# Fitting a helical minibinder to a tetratricopeptide repeat protein

The site on this tetratricopeptide repeat protein from Gammaproteobacteria posed a mixed chemical problem. Aromatic and aliphatic side chains lay beside charged groups and exposed backbone, so a binder had to cover greasy surface while satisfying the polar atoms it shielded from water.

Target sequence: MDELSKELTESIKSLCSEGYDLYDQKQWERALRVFYRAWNKLPKPQTNYRESGWVLTALGDTYFKAGRFRPAKEALNSALHCPGINYNPFVLLRLGQALLEQGDADKAHQTLAFAYKKGGRQLFESEAPKYLLAALQPPANKD

Starting 85-residue minibinder: MPRRRRRRRLSPEELYEEFVRAVLRIFSEAQNKIYRRGAMFASSPGSPPSEEELREMLRFFAETLAEAARRVLEAYREYRRRRRR

Here is the predicted structure of the unmutated complex.
């Protein structure tokens, strides 16, 4: 795991906090712009830091809330490869949700089932019922 | 012509169950917010947080729980209002 300077880490934390304030006001596109400013501060390779995982999780979650499921899936899948994410149950939940919305039912089931294993039923209580159902039931196998 | 309610009035037990489900949803949202933000703190045994990072994390937890508590009180007031009808 590569480490950033303390000043750069704090700058990224500050941008993430600003982005989440906009997110909490449901201003998804404005939040995305702020989270991209945080992303642009990361040195290459941009996925090599624990801060990378923070920013990619924020981007993917915000893309999902904005209904932009393909970029949500891409950001959240990348977040799983960043140091410190460690199959975070929320990241798995959002990735599985984005996969389901993209029509990848098999991969959505696998990912949501893993999210269920890590975070339990509680993880799904605030989400639409279809995601828990997809976690518990594999998609129908048509020959 | 009268405009009826769109559905049957809930029993006192059903109103209480709806309140309980609201509470569970509120705490689920709080937990998920904590999971979402947990990546901003040291989450690995090999990289423990500094005292400053731990204080920051605890402040965030306290704020999240305080908001959840406010939402539970709002849900309780709604439950009592509907039960009095």
């Amino acid at each position: 795991m590569d480490e950033l300077s303390k000043e750069l880490t704090e700058s990224i934390k500050s941008l993430c906090s600003e982005g989440y304030d906009l997110y909490d006001q449901k201003q998804w596109e404005r939040a995305l712009r702020v989270f991209y400013r945080a992303w642009n501060k990361l040195p290459k390779p941009q996925t090599n830091y624990r801060e990378s995982g923070w920013v990619l999780t924020a981007l993917g979650d915000t893309y999902f809330k904005a209904g932009r499921f393909r970029p949500a899936k891409e950001a959240l899948n990348s977040a799983l490869h960043c140091p410190g994410i460690n199959y975070n149950p929320f990241v798995l939940l959002r990735l599985g949700q984005a996969l389901l919305e993209q029509g990848d039912a098999d991969k959505a089931h696998q990912t949501l089932a893993f999210a269920y294993k890590k975070g339990g039923r509680q993880l799904f209580e605030s989400e639409a019922p279809k995601y828990l159902l997809a976690a518990l039931q594999p998609p129908a196998n048509k020959d | 012509m009268p405009r009826r309610r769109r559905r049957r009035r809930l029993s006192p037990e059903e109103l209480y169950e709806e309140f309980v489900r609201a509470v569970l949803r509120i705490f689920s949202e709080a937990q998920n917010k904590i999971y979402r933000r947990g990546a901003m703190f040291a989450s690995s045994p090999g990289s423990p947080p500094s005292e400053e990072e731990l204080r920051e994390m605890l402040r965030f937890f306290a704020e999240t729980l305080a908001e959840a508590a406010r939402r539970v009180l709002e849900a309780y007031r709604e439950y009592r209002r509907r039960r009095r009808r």

All structures here were modelled, and every verdict on binding was a prediction drawn from them, not a measurement. Each mutant was made from, and compared with, the best binder so far, called the template. Replaced residues always belonged to the binder and lay in its second helix unless noted.

## 1. Met40 and Glu56

The first mutant carried tryptophan in place of both Met40 and, in helix 3, Glu56. Met40 had touched target Lys13, Cys16 and Trp54, while Glu56 paired with target Lys13 near Glu10. Predicted binding was about the same. Trp40 traded target Lys13 for Tyr20 and Trp56 found no steady partner, so the added bulk apparently bought little. The template stayed.

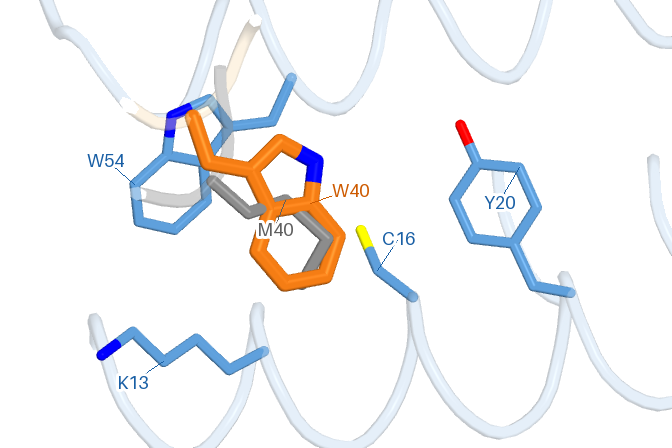
Tryptophan in place of Met40 near target Lys13, Cys16, Tyr20 and Trp54, with the old side chain gray, the new orange and target residues blue. These views use one predicted model apiece and draw its polar contacts as dashes; the text counts only contacts that most of the models share.

## 2. Arg25 and Ser28

Threonine went in place of Arg25, which had touched target Ser126, and asparagine in place of Ser28, which had hydrogen-bonded to target Ser126 and the Gln122 backbone. This mutant was predicted to bind far more weakly. It could not be placed reliably, perhaps because position 28 was crowded.

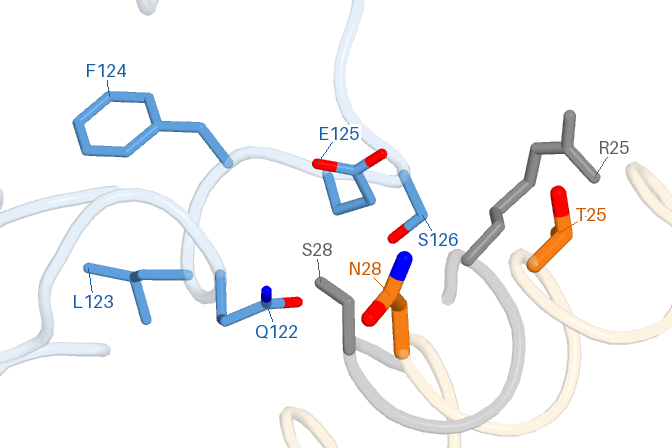
Asparagine in place of Ser28 and threonine in place of Arg25, beside target Gln122 through Ser126.

## 3. Ser28

Valine in place of Ser28 removed the same hydrogen-bonding hydroxyl, this time as a lone replacement. Predicted binding fell sharply. No dependable arrangement emerged, suggesting that a branched, nonpolar group suited this spot against the target backbone poorly.

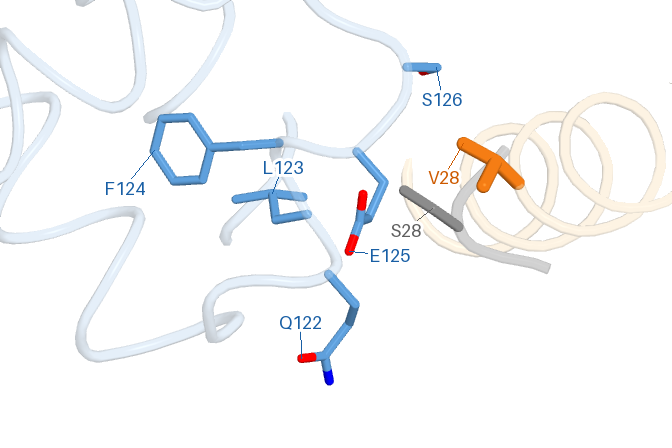
Valine in place of Ser28, beside target Gln122 through Ser126.

## 4. Arg25 and Asn32

Next came alanine in place of Arg25 and glutamine in place of Asn32. Both old residues had contacted target Ser126, and Asn32 also met target Phe90 and Leu123. The mutant was predicted to bind more tightly and became the template. Gln32 kept the hydrogen bonds to target Leu123 and Ser126, added one to Glu127 and reached Leu93. Its longer side chain plausibly helped, though helix-favoring alanine may have contributed.

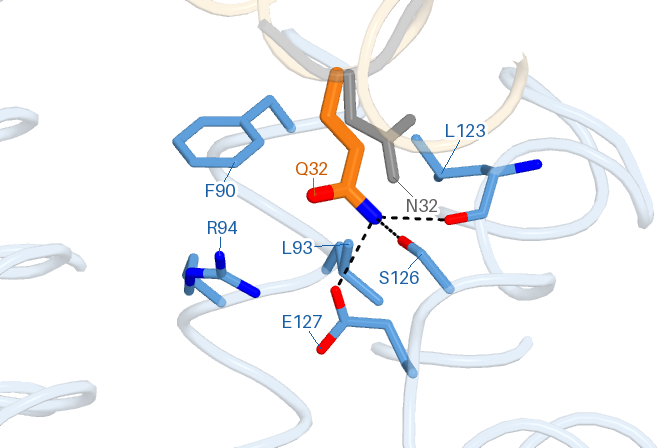
Glutamine in place of Asn32, among target Phe90, Leu93, Leu123, Ser126 and Glu127.

## 5. Arg36

Proline was put in place of Arg36, which had rested against target Tyr20 and Phe90. Computed binding hardly moved, and the template was retained. Pro36 kept the Phe90 contact, while binder Arg37 gained a salt bridge to target Asp24, possibly offsetting losses elsewhere.

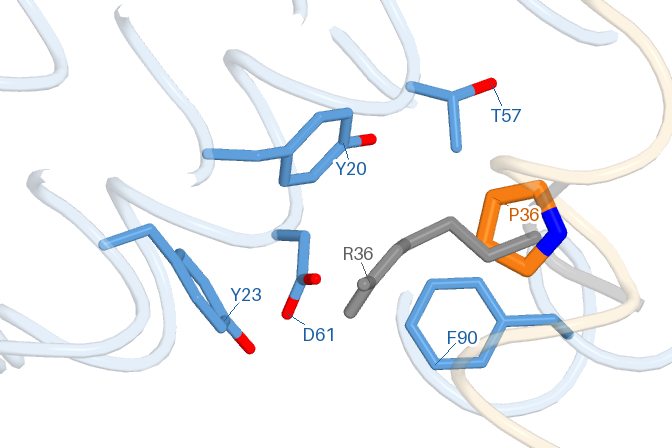
Proline in place of Arg36, near target Tyr20, Tyr23, Asp61 and Phe90.

## 6. Glu56

Glutamine in place of Glu56 neutralized the helix 3 residue that had paired with target Lys13 close to Glu10. Tighter binding was predicted, making this the template. Gln56 had no lasting contact, but binder Arg36, Arg37 and Met40 regained target Tyr23, Tyr20 and Cys16, respectively. Relief of repulsion from Glu10 may have outweighed the lost salt bridge, although tryptophan here, alongside Trp40, had brought no net gain.

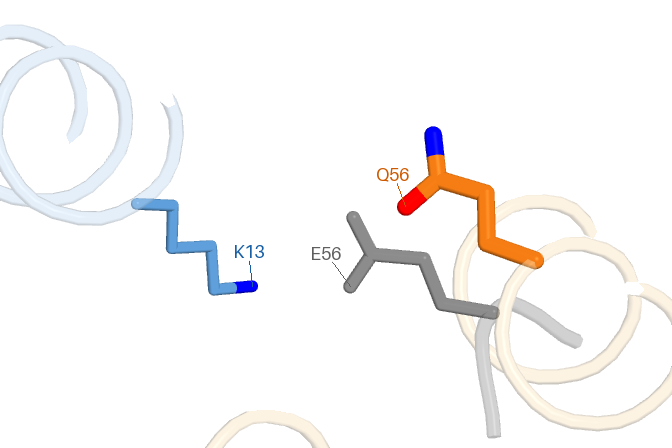
Glutamine in place of Glu56, with target Lys13.

## 7. Gln32 and Ala39

This mutant had methionine in place of Gln32, the hydrogen-bond partner of target Leu123, Ser126 and Glu127, and leucine in place of Ala39, whose backbone bonded to target Trp54. It was predicted to bind much more weakly. Leu39 reached target Thr57 and Asn88, while Met32 lay against Phe90 and Leu123 without hydrogen bonds. Losing the amide was a likely cost, though leucine's share was unknown.

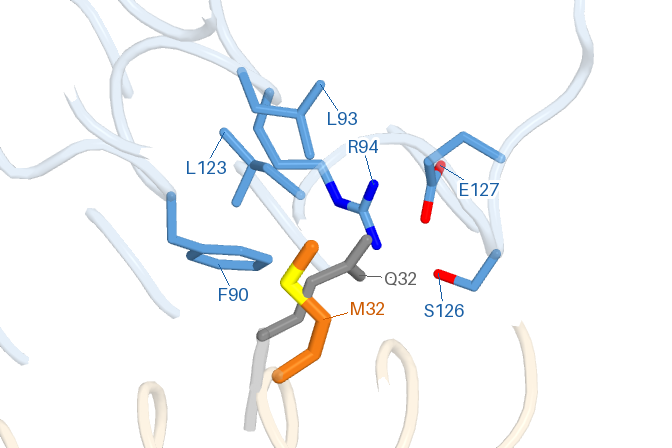
Methionine in place of Gln32, among target Phe90, Leu123, Ser126 and Glu127.

## 8. Ala25 and Gln32

Methionine in place of the hydrogen-bonding Gln32 was now paired with isoleucine in place of Ala25, a neighbor of target Ser126. Again, predicted binding dropped steeply. Ile25 only grazed the target, and Met32 touched target Phe90, Leu93 and Leu123. Both methionine mutants suggested that greasy contact could not substitute for the amide's bonds.

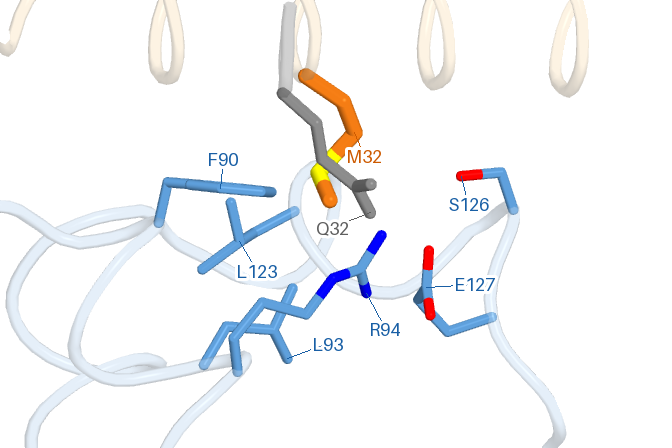
Methionine in place of Gln32, near target Phe90, Leu93 and Leu123.

## 9. Gln32 and Met40

Arginine went in place of Gln32, which had bonded to target Leu123, Ser126 and Glu127, and isoleucine in place of Met40, which had touched target Lys13, Cys16 and Trp54. Far weaker binding was predicted. With no trustworthy placement, contacts offered no explanation, though arginine may have been too large.

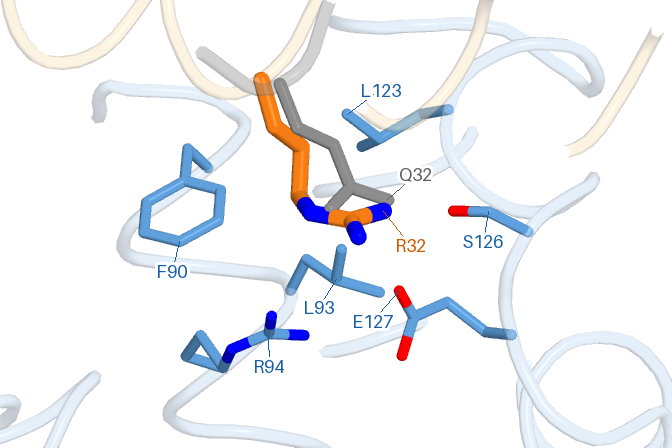
Arginine in place of Gln32, overlaid on the template's pose near target Phe90, Leu123 and Glu127.

## 10. Ser28

Glutamine was tried in place of Ser28, by now hydrogen-bonded to the backbone of target Gln122, Leu123, Glu125 and Ser126. The mutant was predicted to bind far more weakly, and its position was uncertain. Polar and nonpolar replacements had now both fared badly here, pointing to a size limit.

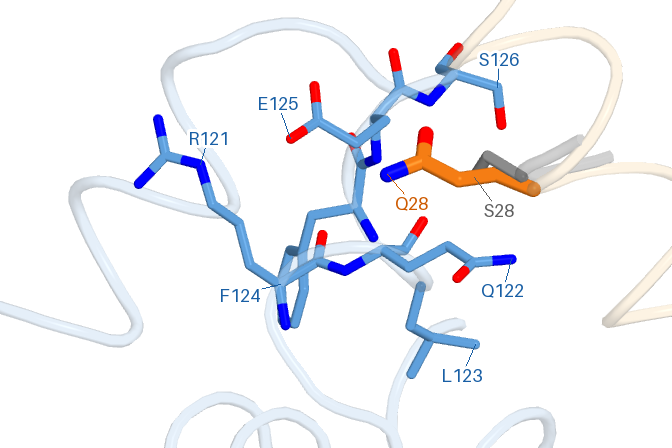
Glutamine in place of Ser28, overlaid on the template's pose beside target Arg121 through Ser126.

## 11. Ser28 and Arg37

Glycine in place of that backbone-bonding Ser28 came with glutamine in place of Arg37, which had leaned on target Tyr20. Predicted binding tightened, and the mutant became the template. Gly28 just brushed target Gln122 and Ser126, Gln37 kept the Tyr20 contact, and binder Arg36 gained a hydrogen bond to target Tyr23. Smallness seemed to matter more than a hydroxyl at position 28, though neither replacement was tested alone.

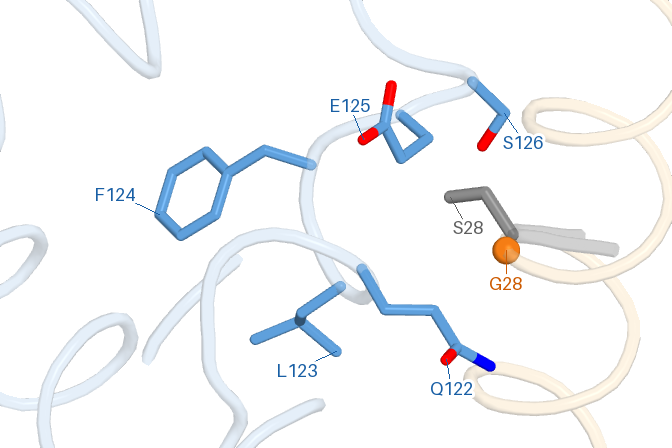
Glycine in place of Ser28, beside target Gln122 through Ser126.

## 12. Glu29 and Gln31

Here glutamine stood in place of Glu29, which had touched target Ser126, and arginine in place of Gln31, which had bonded to the backbone of target Gly119 and Leu123. The prediction was for much weaker binding. Neither newcomer held a steady contact, and binder Leu24, Ala25 and Phe27 lost contacts too, suggesting that this stretch had shifted away.

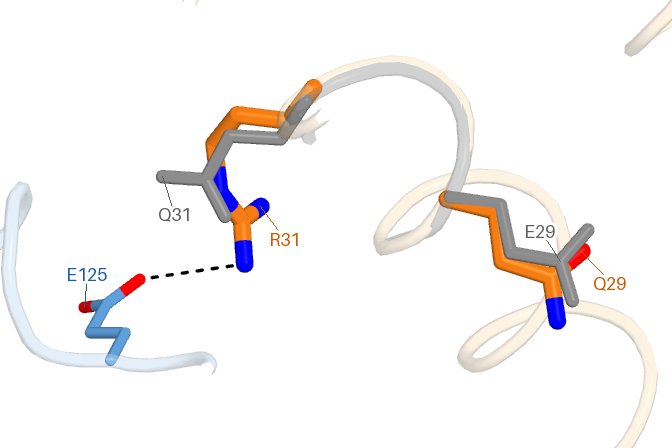
Arginine in place of Gln31 and glutamine in place of Glu29, with target Glu125 and the old binder overlaid on the new pose.

## 13. Leu24 and Lys33

Isoleucine in place of Leu24, which had lain against target Glu125, accompanied glutamine in place of Lys33, which had no regular partner. Modelled binding weakened greatly, and no reliable complex emerged. The old contacts did not explain so large a loss.

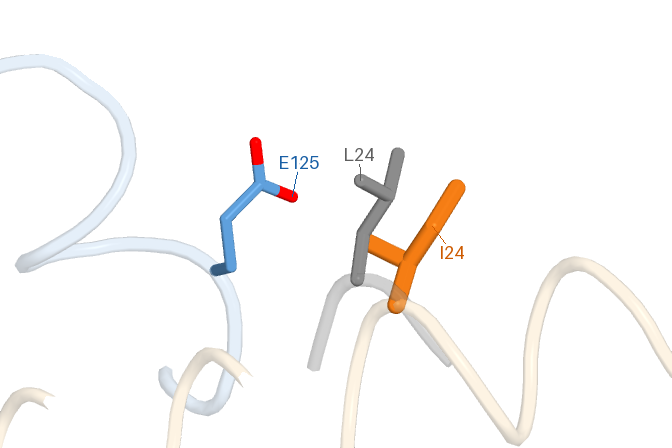
Isoleucine in place of Leu24, with target Glu125.

## 14. Glu29 and Lys33

Lysine went in place of Glu29, next to target Serine 126, and arginine in place of the unengaged Lys33. Predicted binding was essentially unchanged, so the template stood. Lys29 skimmed Ser126 and Arg33 stayed free. Tolerance of this charge reversal hinted that Arg31 had been the costlier replacement in mutant 12.

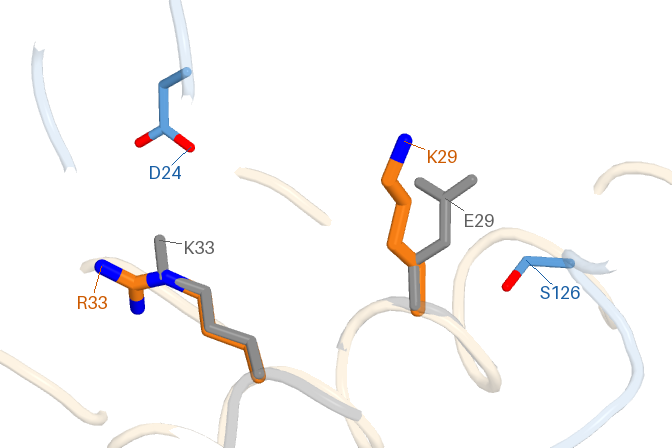
Lysine in place of Glu29 and arginine in place of Lys33, with target Asp24 and Ser126.

## 15. Phe27

Threonine was put in place of Phe27, whose backbone had bonded to target Gln122. This mutant was predicted to bind far more weakly. Thr27 added a hydrogen bond to Gln122, but binder Tyr35 lost target Leu123, and binder Arg36 lost its bonds to target Tyr23 and Asp61. The ring may have supported the helix's position.

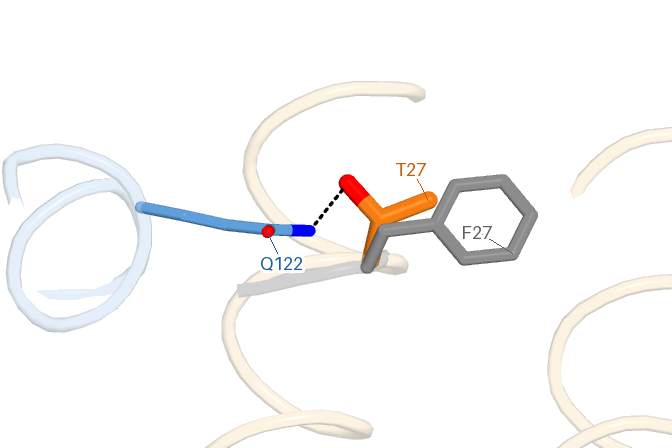
Threonine in place of Phe27, with target Gln122.

## 16. Gln31 and Ser43

Alanine in place of Gln31, the partner of target Gly119 and Leu123, came with valine in place of Ser43, a loop residue lightly touching target Arg50. Computed binding declined sharply. Ala31 kept only target Gln122, and Val43 had no stable contact. As in mutant 12, lost hydrogen bonds to the target backbone were a plausible cause.

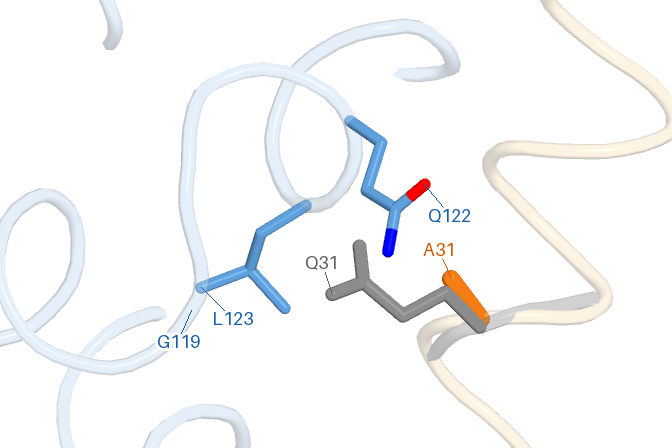
Alanine in place of Gln31, near target Gly119, Gln122 and Leu123.

## What the target wanted

Mutant 11 was the best overall, predicted to bind far more tightly than the starting design, with a confidently modelled interface. It carried Ala25, Gly28, Gln32, Gln37 and Gln56.

Final sequence: MPRRRRRRRLSPEELYEEFVRAVLAIFGEAQQKIYRQGAMFASSPGSPPSEEELRQMLRFFAETLAEAARRVLEAYREYRRRRRR

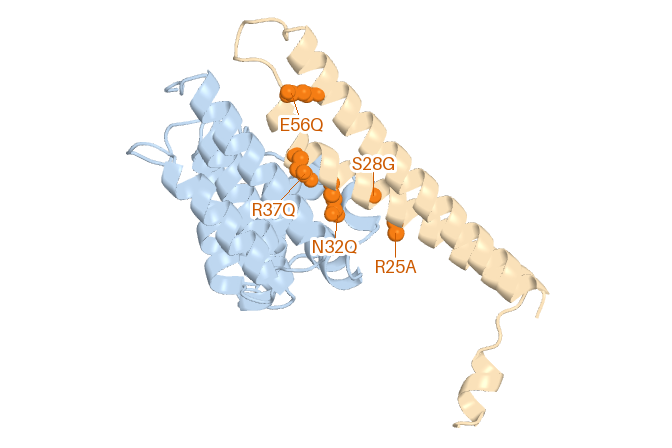
The final complex, with the target pale blue, the binder pale orange and side chains differing from the start as orange spheres.

The predictions favored an interface carried by the binder's second helix. Position 28 suited glycine or serine, and glutamines at 31 and 32 offered amides to the target's backbone, with Gln32 also reaching target Ser126 and Glu127. Farther along, binder Tyr35 covered target Pro89 and Leu123, binder Arg36 met target aromatic rings and Asp61, and binder Met40 lay against target Cys16 and Trp54, although positions 36 and 40 each tolerated an alternative.

The predictions also favored keeping Phe27, probably Leu24, and a neutral glutamine at binder position 56. They argued against anything larger than serine at 28 and, less certainly because those replacements came in pairs, against giving up the amides at 31 and 32.